User: The target is a Bacteroides phosphoribosyltransferase, or possibly one domain of it: MKEGHVVSLTAKLFSLAMSRIYTITDKKGNSILIPIPASTRDRHMQRFSYFCHLLSERTGIRNGYNAIQIESDRAELKGVRNVDKIFNLKFNPSLFSDKQVILIDDVLNSGTGFIQIKRKLIDLGAKSVIGVFLVKTKEEE
The starting minibinder is: QKGYDFEEFFNIEDLKEAIKEDKSEIHILYLGPYVDDELNELARKLKKYNVKIFPYKKGSKSEEDREIFKKFLKFLRRLLKALEAQ

Structure prediction before any mutation:
Amino acid sequence: MKEGHVVSLTAKLFSLAMSRIYTITDKKGNSILIPIPASTRDRHMQRFSYFCHLLSERTGIRNGYNAIQIESDRAELKGVRNVDKIFNLKFNPSLFSDKQVILIDDVLNSGTGFIQIKRKLIDLGAKSVIGVFLVKTKEEE
Amino acid sequence: QKGYDFEEFFNIEDLKEAIKEDKSEIHILYLGPYVDDELNELARKLKKYNVKIFPYKKGSKSEEDREIFKKFLKFLRRLLKALEAQ
Repeated sequence: MKEGHVVSLTAKLFSLAMSRIYTITDKKGNSILIPIPASTRDRHMQRFSYFCHLLSERTGIRNGYNAIQIESDRAELKGVRNVDKIFNLKFNPSLFSDKQVILIDDVLNSGTGFIQIKRKLIDLGAKSVIGVFLVKTKEEE
Repeated sequence: QKGYDFEEFFNIEDLKEAIKEDKSEIHILYLGPYVDDELNELARKLKKYNVKIFPYKKGSKSEEDREIFKKFLKFLRRLLKALEAQ
């Protein structure tokens, strides 16, 4: 079976690396995994829906895929400075209030609003934010 | 031979600002076949600025992976220099 259940080699390696680093530090219920949103709903689902499930399973950390939802698609803003990169997002603070957020992204695919998202999470009650970024080798020649 | 430009993905000034703010850390997971004494020394120095490098060694060495590693080290040197200048 090829559709729906295939996980890229990079996602498998990233989940293994994170499980070695974060499983020991997670104090159940104190942390939540949240992906940095992609620009569109479809891209976000393709990149993160199953990955966050897999990562949550492997680390034991709560799956926060739905903590930030894309209400409308936006253009790619990679490298653009001084613009609002989070205008199209809905934050669900009941999922991350008083928790350490582990905010994850793939460096190569980041159109990073990291600082804007981190600030918003803290403003809405997150206890702290760890930004986790993957520097990867060439995948799947 | 393509690699990627870490400064394109991390604007150093934005990253410096994020590091200075309370309640945040930056973790960089490096998945690649190269790990050397310079990477380890940079990781040690960056740790006091709440930037942690986690090398997860994997794969066979290739020229493309070597170029990625060089660009990663260049980015880390520039980041450290910018943080030390404060």
All structures and binding effects here are computed predictions, not laboratory measurements.

Do the binder mutations P33→G and E64→K sacrifice predicted binding strength?

Advisor: No, predicted strength is preserved, and the starting design stays. Binder loop residue 33 stops touching target T137, and helix residue 64 loses its salt bridge to target K138. Both contacts seem dispensable.

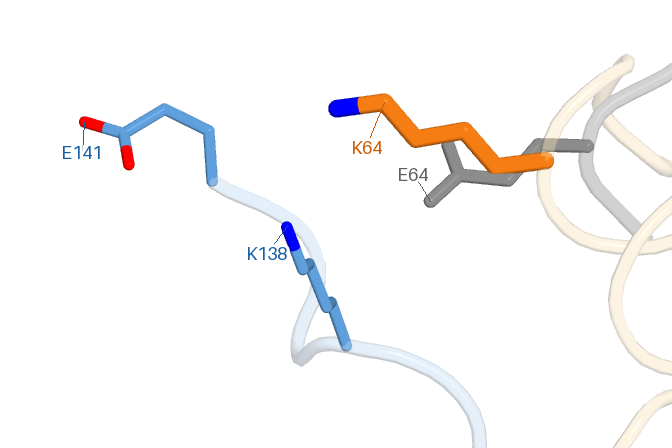
E64→K near target K138 and E141, with the old side chain gray, the new one orange and target residues blue. In every panel, a dashed line is a polar contact in that particular model; only those that persist from model to model count as bonds in the text.

User: What would you expect F6→R and E21→D to do to binding?

Advisor: Probably nothing, so neither is kept. In the binder's loops, R6 gives up contact with target V135 and sits near the like-charged target K78. The shorter D21 still pairs with target K118, though no longer with R119.

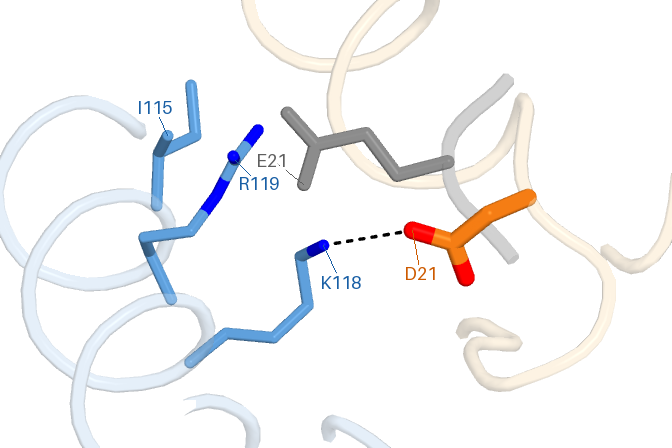
E21→D beside target I115, K118 and R119.

User: Is D14→I with I26→D a predicted gain or loss?

Advisor: Seemingly a large loss, and both are discarded. Binder helix residue 14 loses its salt bridge to target R81. In the first strand, I26 rests against target F114 and F133; aspartate loses F133 and pairs with target K118, which binder E21 releases. A charge beside those rings is plausibly costly, though either mutation could be responsible.

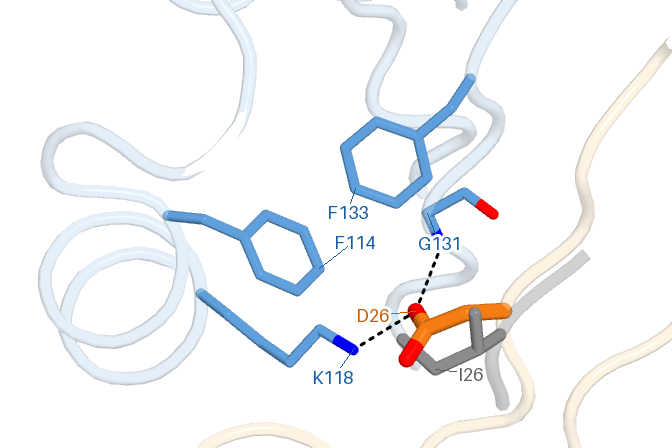
I26→D among target F114, K118, G131 and F133.

User: Up, down or flat: predicted binding after N11→I and L29→I?

Advisor: Up, making this the best design so far. Binder loop residue 11 goes from grazing target R81 to grazing S110, G111 and T112. Strand residue 29 keeps its backbone hydrogen bonds to target F133 and V135 and its contacts with F14, I21 and V132, but loses M18 and L134. These contacts don't explain the gain.

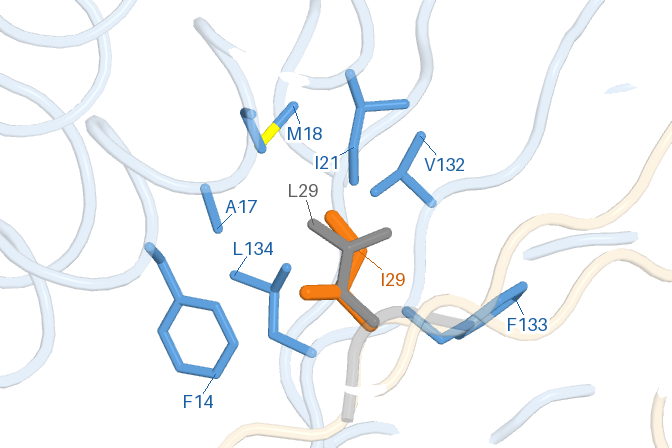
L29→I among target F14, M18, I21, V132 and L134.

User: Do L15→F and S24→T improve predicted binding?

Advisor: Yes, and both carry forward. On the binder's first helix, L15 only brushes target F114, whereas phenylalanine lies against both F114 and F133. Strand residue 24 adds a hydrogen bond to its contact with target K118. Aromatic packing and the polar link may both help.

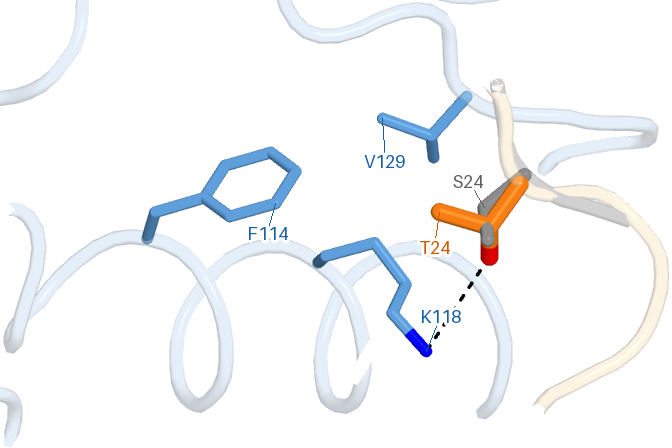
S24→T near target F114, K118 and V129.

User: Do I26→V and F75→A leave predicted affinity intact?

Advisor: Yes, it is predicted to be intact, but neither is adopted. Binder V26 still reaches target F114 and F133, so a smaller hydrophobic side chain appears sufficient. Helix residue 75 loses target L108 at no evident cost.

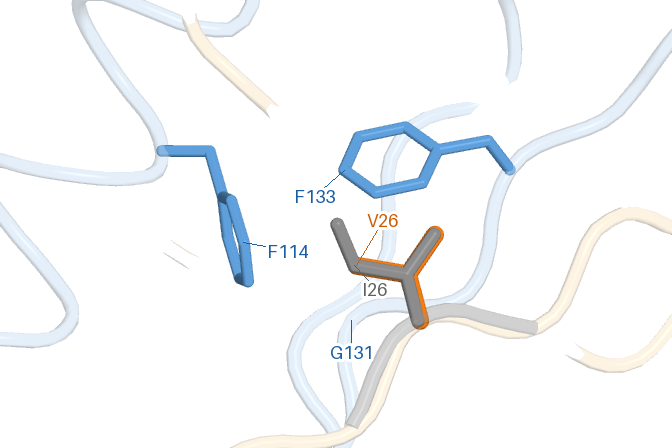
I26→V beside target F114, G131 and F133.

User: Do I29→F and F54→L sacrifice binding strength?

Advisor: No, computed strength holds, and the best design so far stands. Binder F29 reaches further, adding target A17, M18 and Y22, while L54 in the second strand still meets target I21. This hydrophobic surface seems to accept extra bulk without rewarding it.

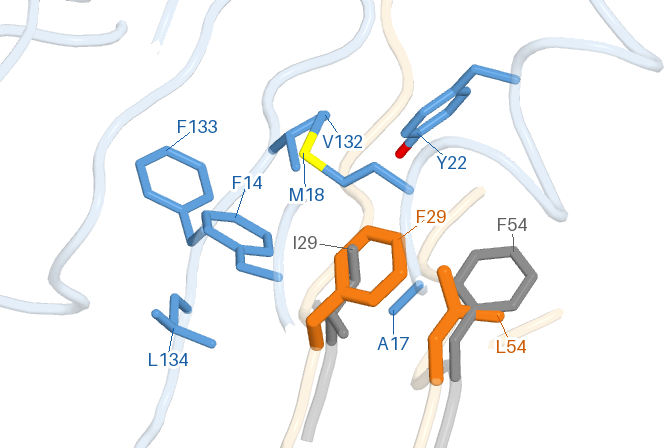
I29→F and F54→L near target F14, A17, M18, Y22 and V132.

User: What do you expect from E21→A with F54→L?

Advisor: Probably much weaker binding, so both are dropped. Binder E21 forms salt bridges with target K118 and R119, whereas alanine scarcely reaches K118. L54 keeps target I21 and was tolerated in the previous step, which points to the missing acid.

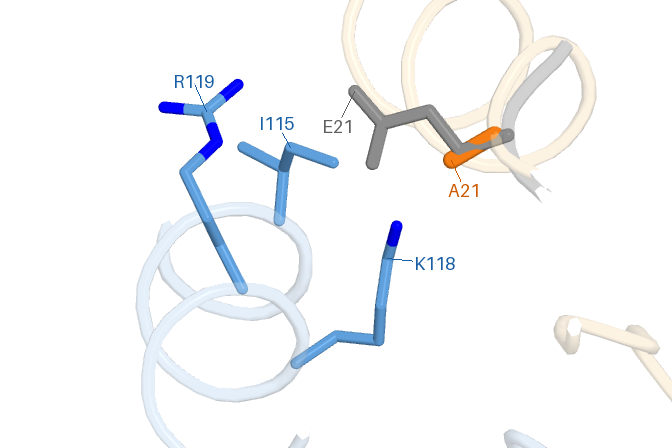
E21→A beside target I115, K118 and R119.

User: Is I11→E with E21→Y a gain or a loss?

Advisor: A predicted loss, and neither is kept. Binder residue 11 leaves target N109 and only skims R81. Y21 lies against target R119 but cannot replace either salt bridge. That again suggests position 21 needs a negative charge, although E11 may contribute.

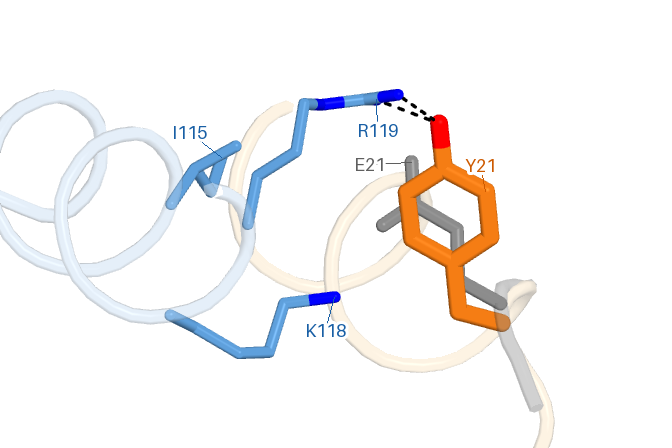
E21→Y beside target I115, K118 and R119.

User: Up, down or flat after F6→N, I11→Y, E25→Q and D65→Q?

Advisor: Flat in the prediction, so none carries forward. The binder shifts position: residue 6 leaves target G79, Y11 trades target N109 for R81 and S110, and helix residue Q65 gains a hydrogen bond to target T137. Strand residue Q25 retains its backbone bonds to target V129 and G131, which need no side-chain charge.

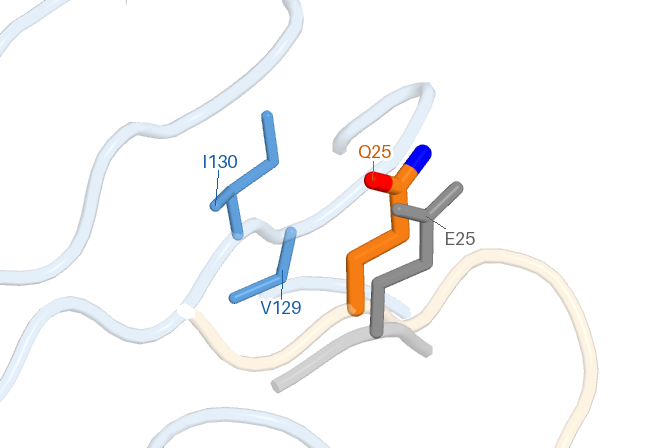
E25→Q beside target V129 and I130.

User: Do D14→N, H27→A, L31→Y and Y56→F improve binding?

Advisor: Yes, in the prediction, and this becomes the best design so far. Binder N14 keeps touching target I115 and adds hydrogen bonds to T112 and the S110 backbone. A27 loses the hydrogen bond to target Y22 but retains its backbone pairing with G131 and F133.

Binder Y31, ending the first strand, trades target F14 and L134 for L9, K136 and E140 while keeping L13. In the second strand, F56 adds target L13 and L16 to A17 and R20. The new hydrogen bonds and broader hydrophobic coverage could both help, but no single mutation can take the credit.

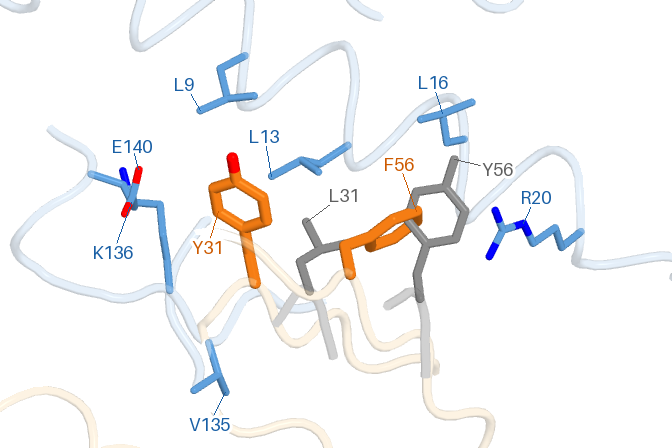
L31→Y and Y56→F near target L9, L13, L16, R20, K136 and E140.

User: Do E17→M and Y30→T leave affinity intact?

Advisor: No, predicted affinity drops sharply, and both are set aside. Binder helix residue 17 swaps a salt bridge with target R119 for contact with I115, and nearby N14 loses both hydrogen bonds. Strand residue 30 still touches target V135. The lost polar links are a likely cause, though the smaller T30 may also matter.

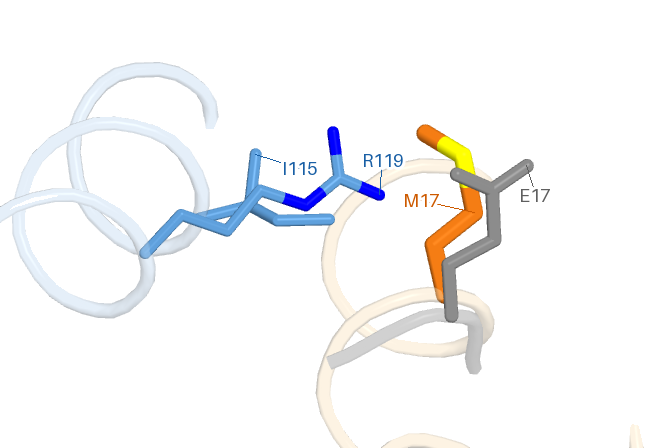
E17→M beside target I115 and R119.

User: Do K2→E and K58→S sacrifice binding strength?

Advisor: No, modelled strength is preserved, and the best design so far is unchanged. Both sit in binder loops with little hold on the target: residue 2 has no lasting contact either way, and 58 merely stops brushing target E140.

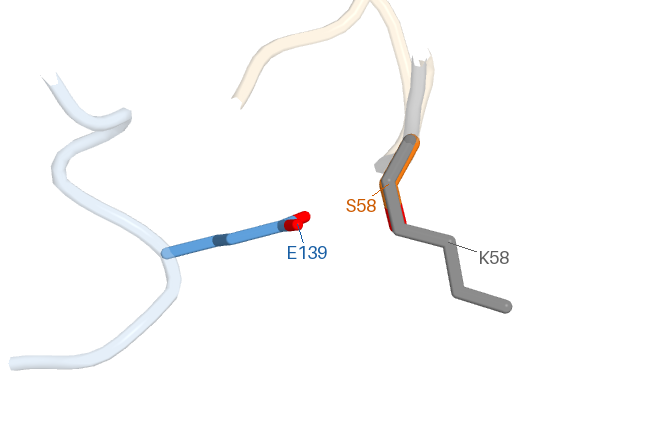
K58→S near target E139.

User: What would you expect from E21→W, I29→D, F56→E and E64→Q?

Advisor: Probably far weaker binding, so all are discarded. No reliable bound arrangement emerges, leaving the new contacts unknown. The mutations remove binder E21's salt bridges, put acids where I29 and F56 cover target L13 and A17, and neutralize residue 64 beside target K138. Burying charge is a plausible problem, but it isn't isolated.

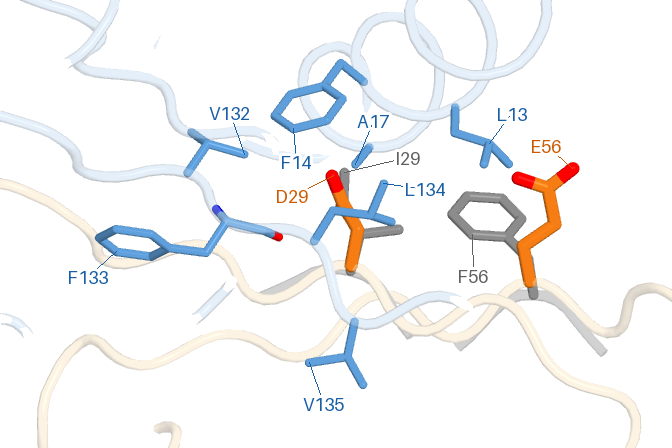
I29→D and F56→E overlaid on the earlier design's pose, near target L13, F14, A17, V132 and L134.

User: Is F10→W with E25→V a gain or a loss?

Advisor: Seemingly a large predicted loss, and neither is kept. Again the binder's placement is uncertain. Beforehand, binder loop residue F10 touches target L108 and N109, and E25 hydrogen-bonds to target T23. Tryptophan may be too bulky, or valine may suit that polar spot poorly; the contacts cannot decide.

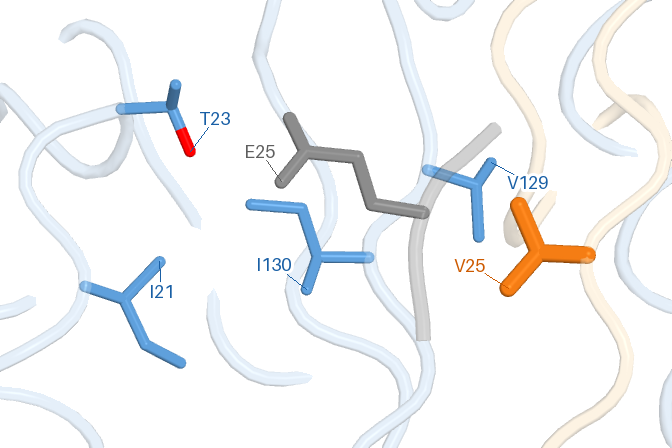
E25→V overlaid on the earlier design's pose, near target I21, T23, V129 and I130.

User: Up, down or flat after F10→E and S60→K?

Advisor: Predicted flat, so neither is adopted. Binder residue 10 moves from target L108 and N109 to R81, and loop residue 60 stays clear of the target. The ring at 10 appears unnecessary.

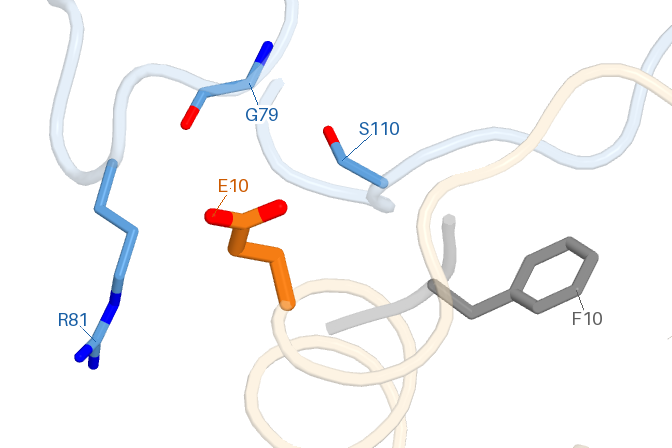
F10→E near target G79, R81 and S110, with the old binder overlaid on the new pose.

User: Do G59→A and F72→L improve binding?

Advisor: No, the prediction is roughly neutral, and both are left behind. Binder loop residue 59 has no stable target contact either way. On the third helix, L72 loses target L108 but keeps V135, so a smaller hydrophobic residue seems adequate.

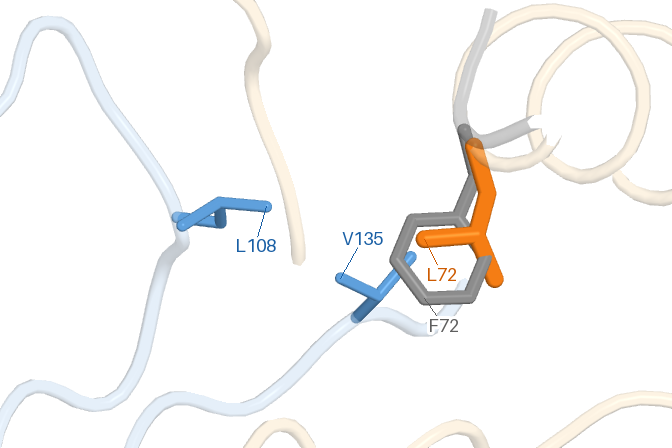
F72→L beside target L108 and V135.

User: Do I11→S and N14→E leave affinity intact?

Advisor: No, expected affinity falls steeply, and both are dropped. Binder residue 11 leaves target S110. E14 still touches target I115 but loses the hydrogen bonds to S110 and T112, while neighboring binder F15 loses target S110, G111 and F133. Glutamate is longer than asparagine and cannot donate hydrogen bonds, so it may fit this loop poorly, though S11 could share the blame.

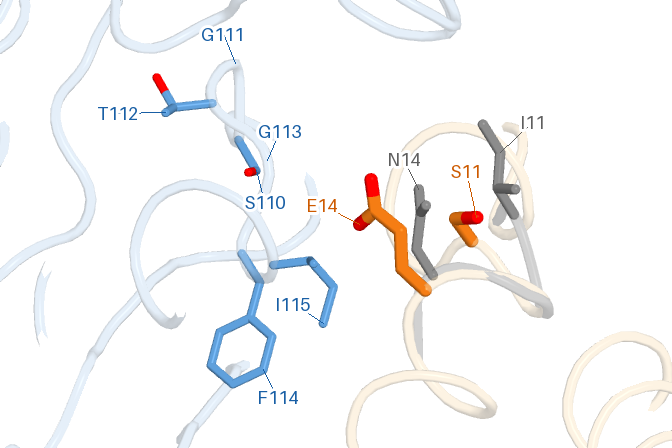
N14→E and I11→S near target S110, G111, T112 and I115.

User: Do Q1→S and F9→Q sacrifice binding strength?

Advisor: No, predicted strength is maintained, and neither is kept. Binder residue 1 leaves target V107, and residue 9 stops grazing target N109 and S110. These loop contacts look peripheral.

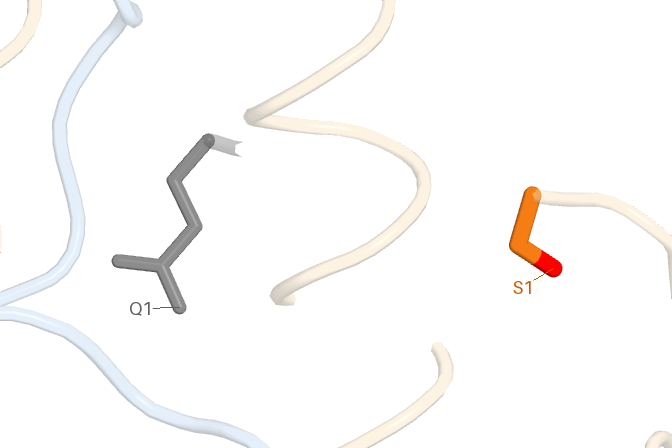
Q1→S, with the old binder overlaid on the new pose and no target residue close enough to draw.

User: Which design is best overall, and what does this target want?

Advisor: The best combines N11→I, L29→I, L15→F, S24→T, D14→N, H27→A, L31→Y and Y56→F. It is predicted to bind far better than the start, with a confidently modelled interface.

Its sequence is: QKGYDFEEFFIIENFKEAIKEDKTEIAIIYYGPYVDDELNELARKLKKYNVKIFPFKKGSKSEEDREIFKKFLKFLRRLLKALEAQ

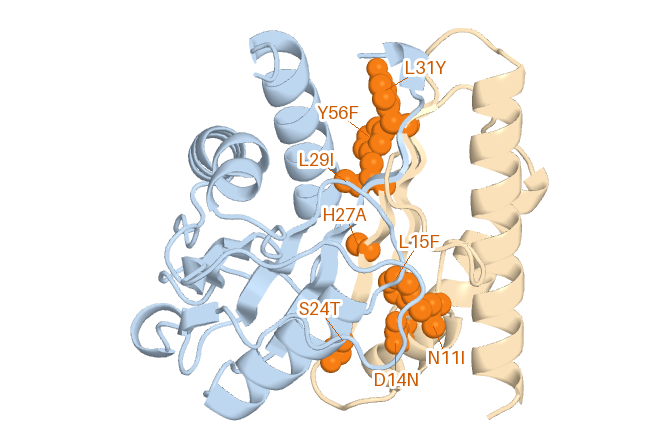
The final complex, with the target pale blue, the binder pale orange and side chains that differ from the start as orange spheres.

The predictions favor a binder strand whose backbone, at residues 25, 27, 29 and 31, pairs with target V129 through T137. Hydrophobic side chains flank it: binder F15 and isoleucine or valine at 26 against target F114 and F133, and binder I29, Y31 and F56 over the target helix around L13 and A17.

They also favor acids at binder 17 and 21 facing target K118 and R119, threonine at 24 bonding to target K118, and asparagine at 14 bonding to target S110 and T112. Binder positions 1, 2, 9, 33, 58 to 60 and 64 appear tolerant.

The predictions argue against removing those acids, placing charge at binder 26, 29 or 56, lengthening 14 to glutamate, or combining W10 with V25. Because mutations came in groups, each single-position preference remains an inference.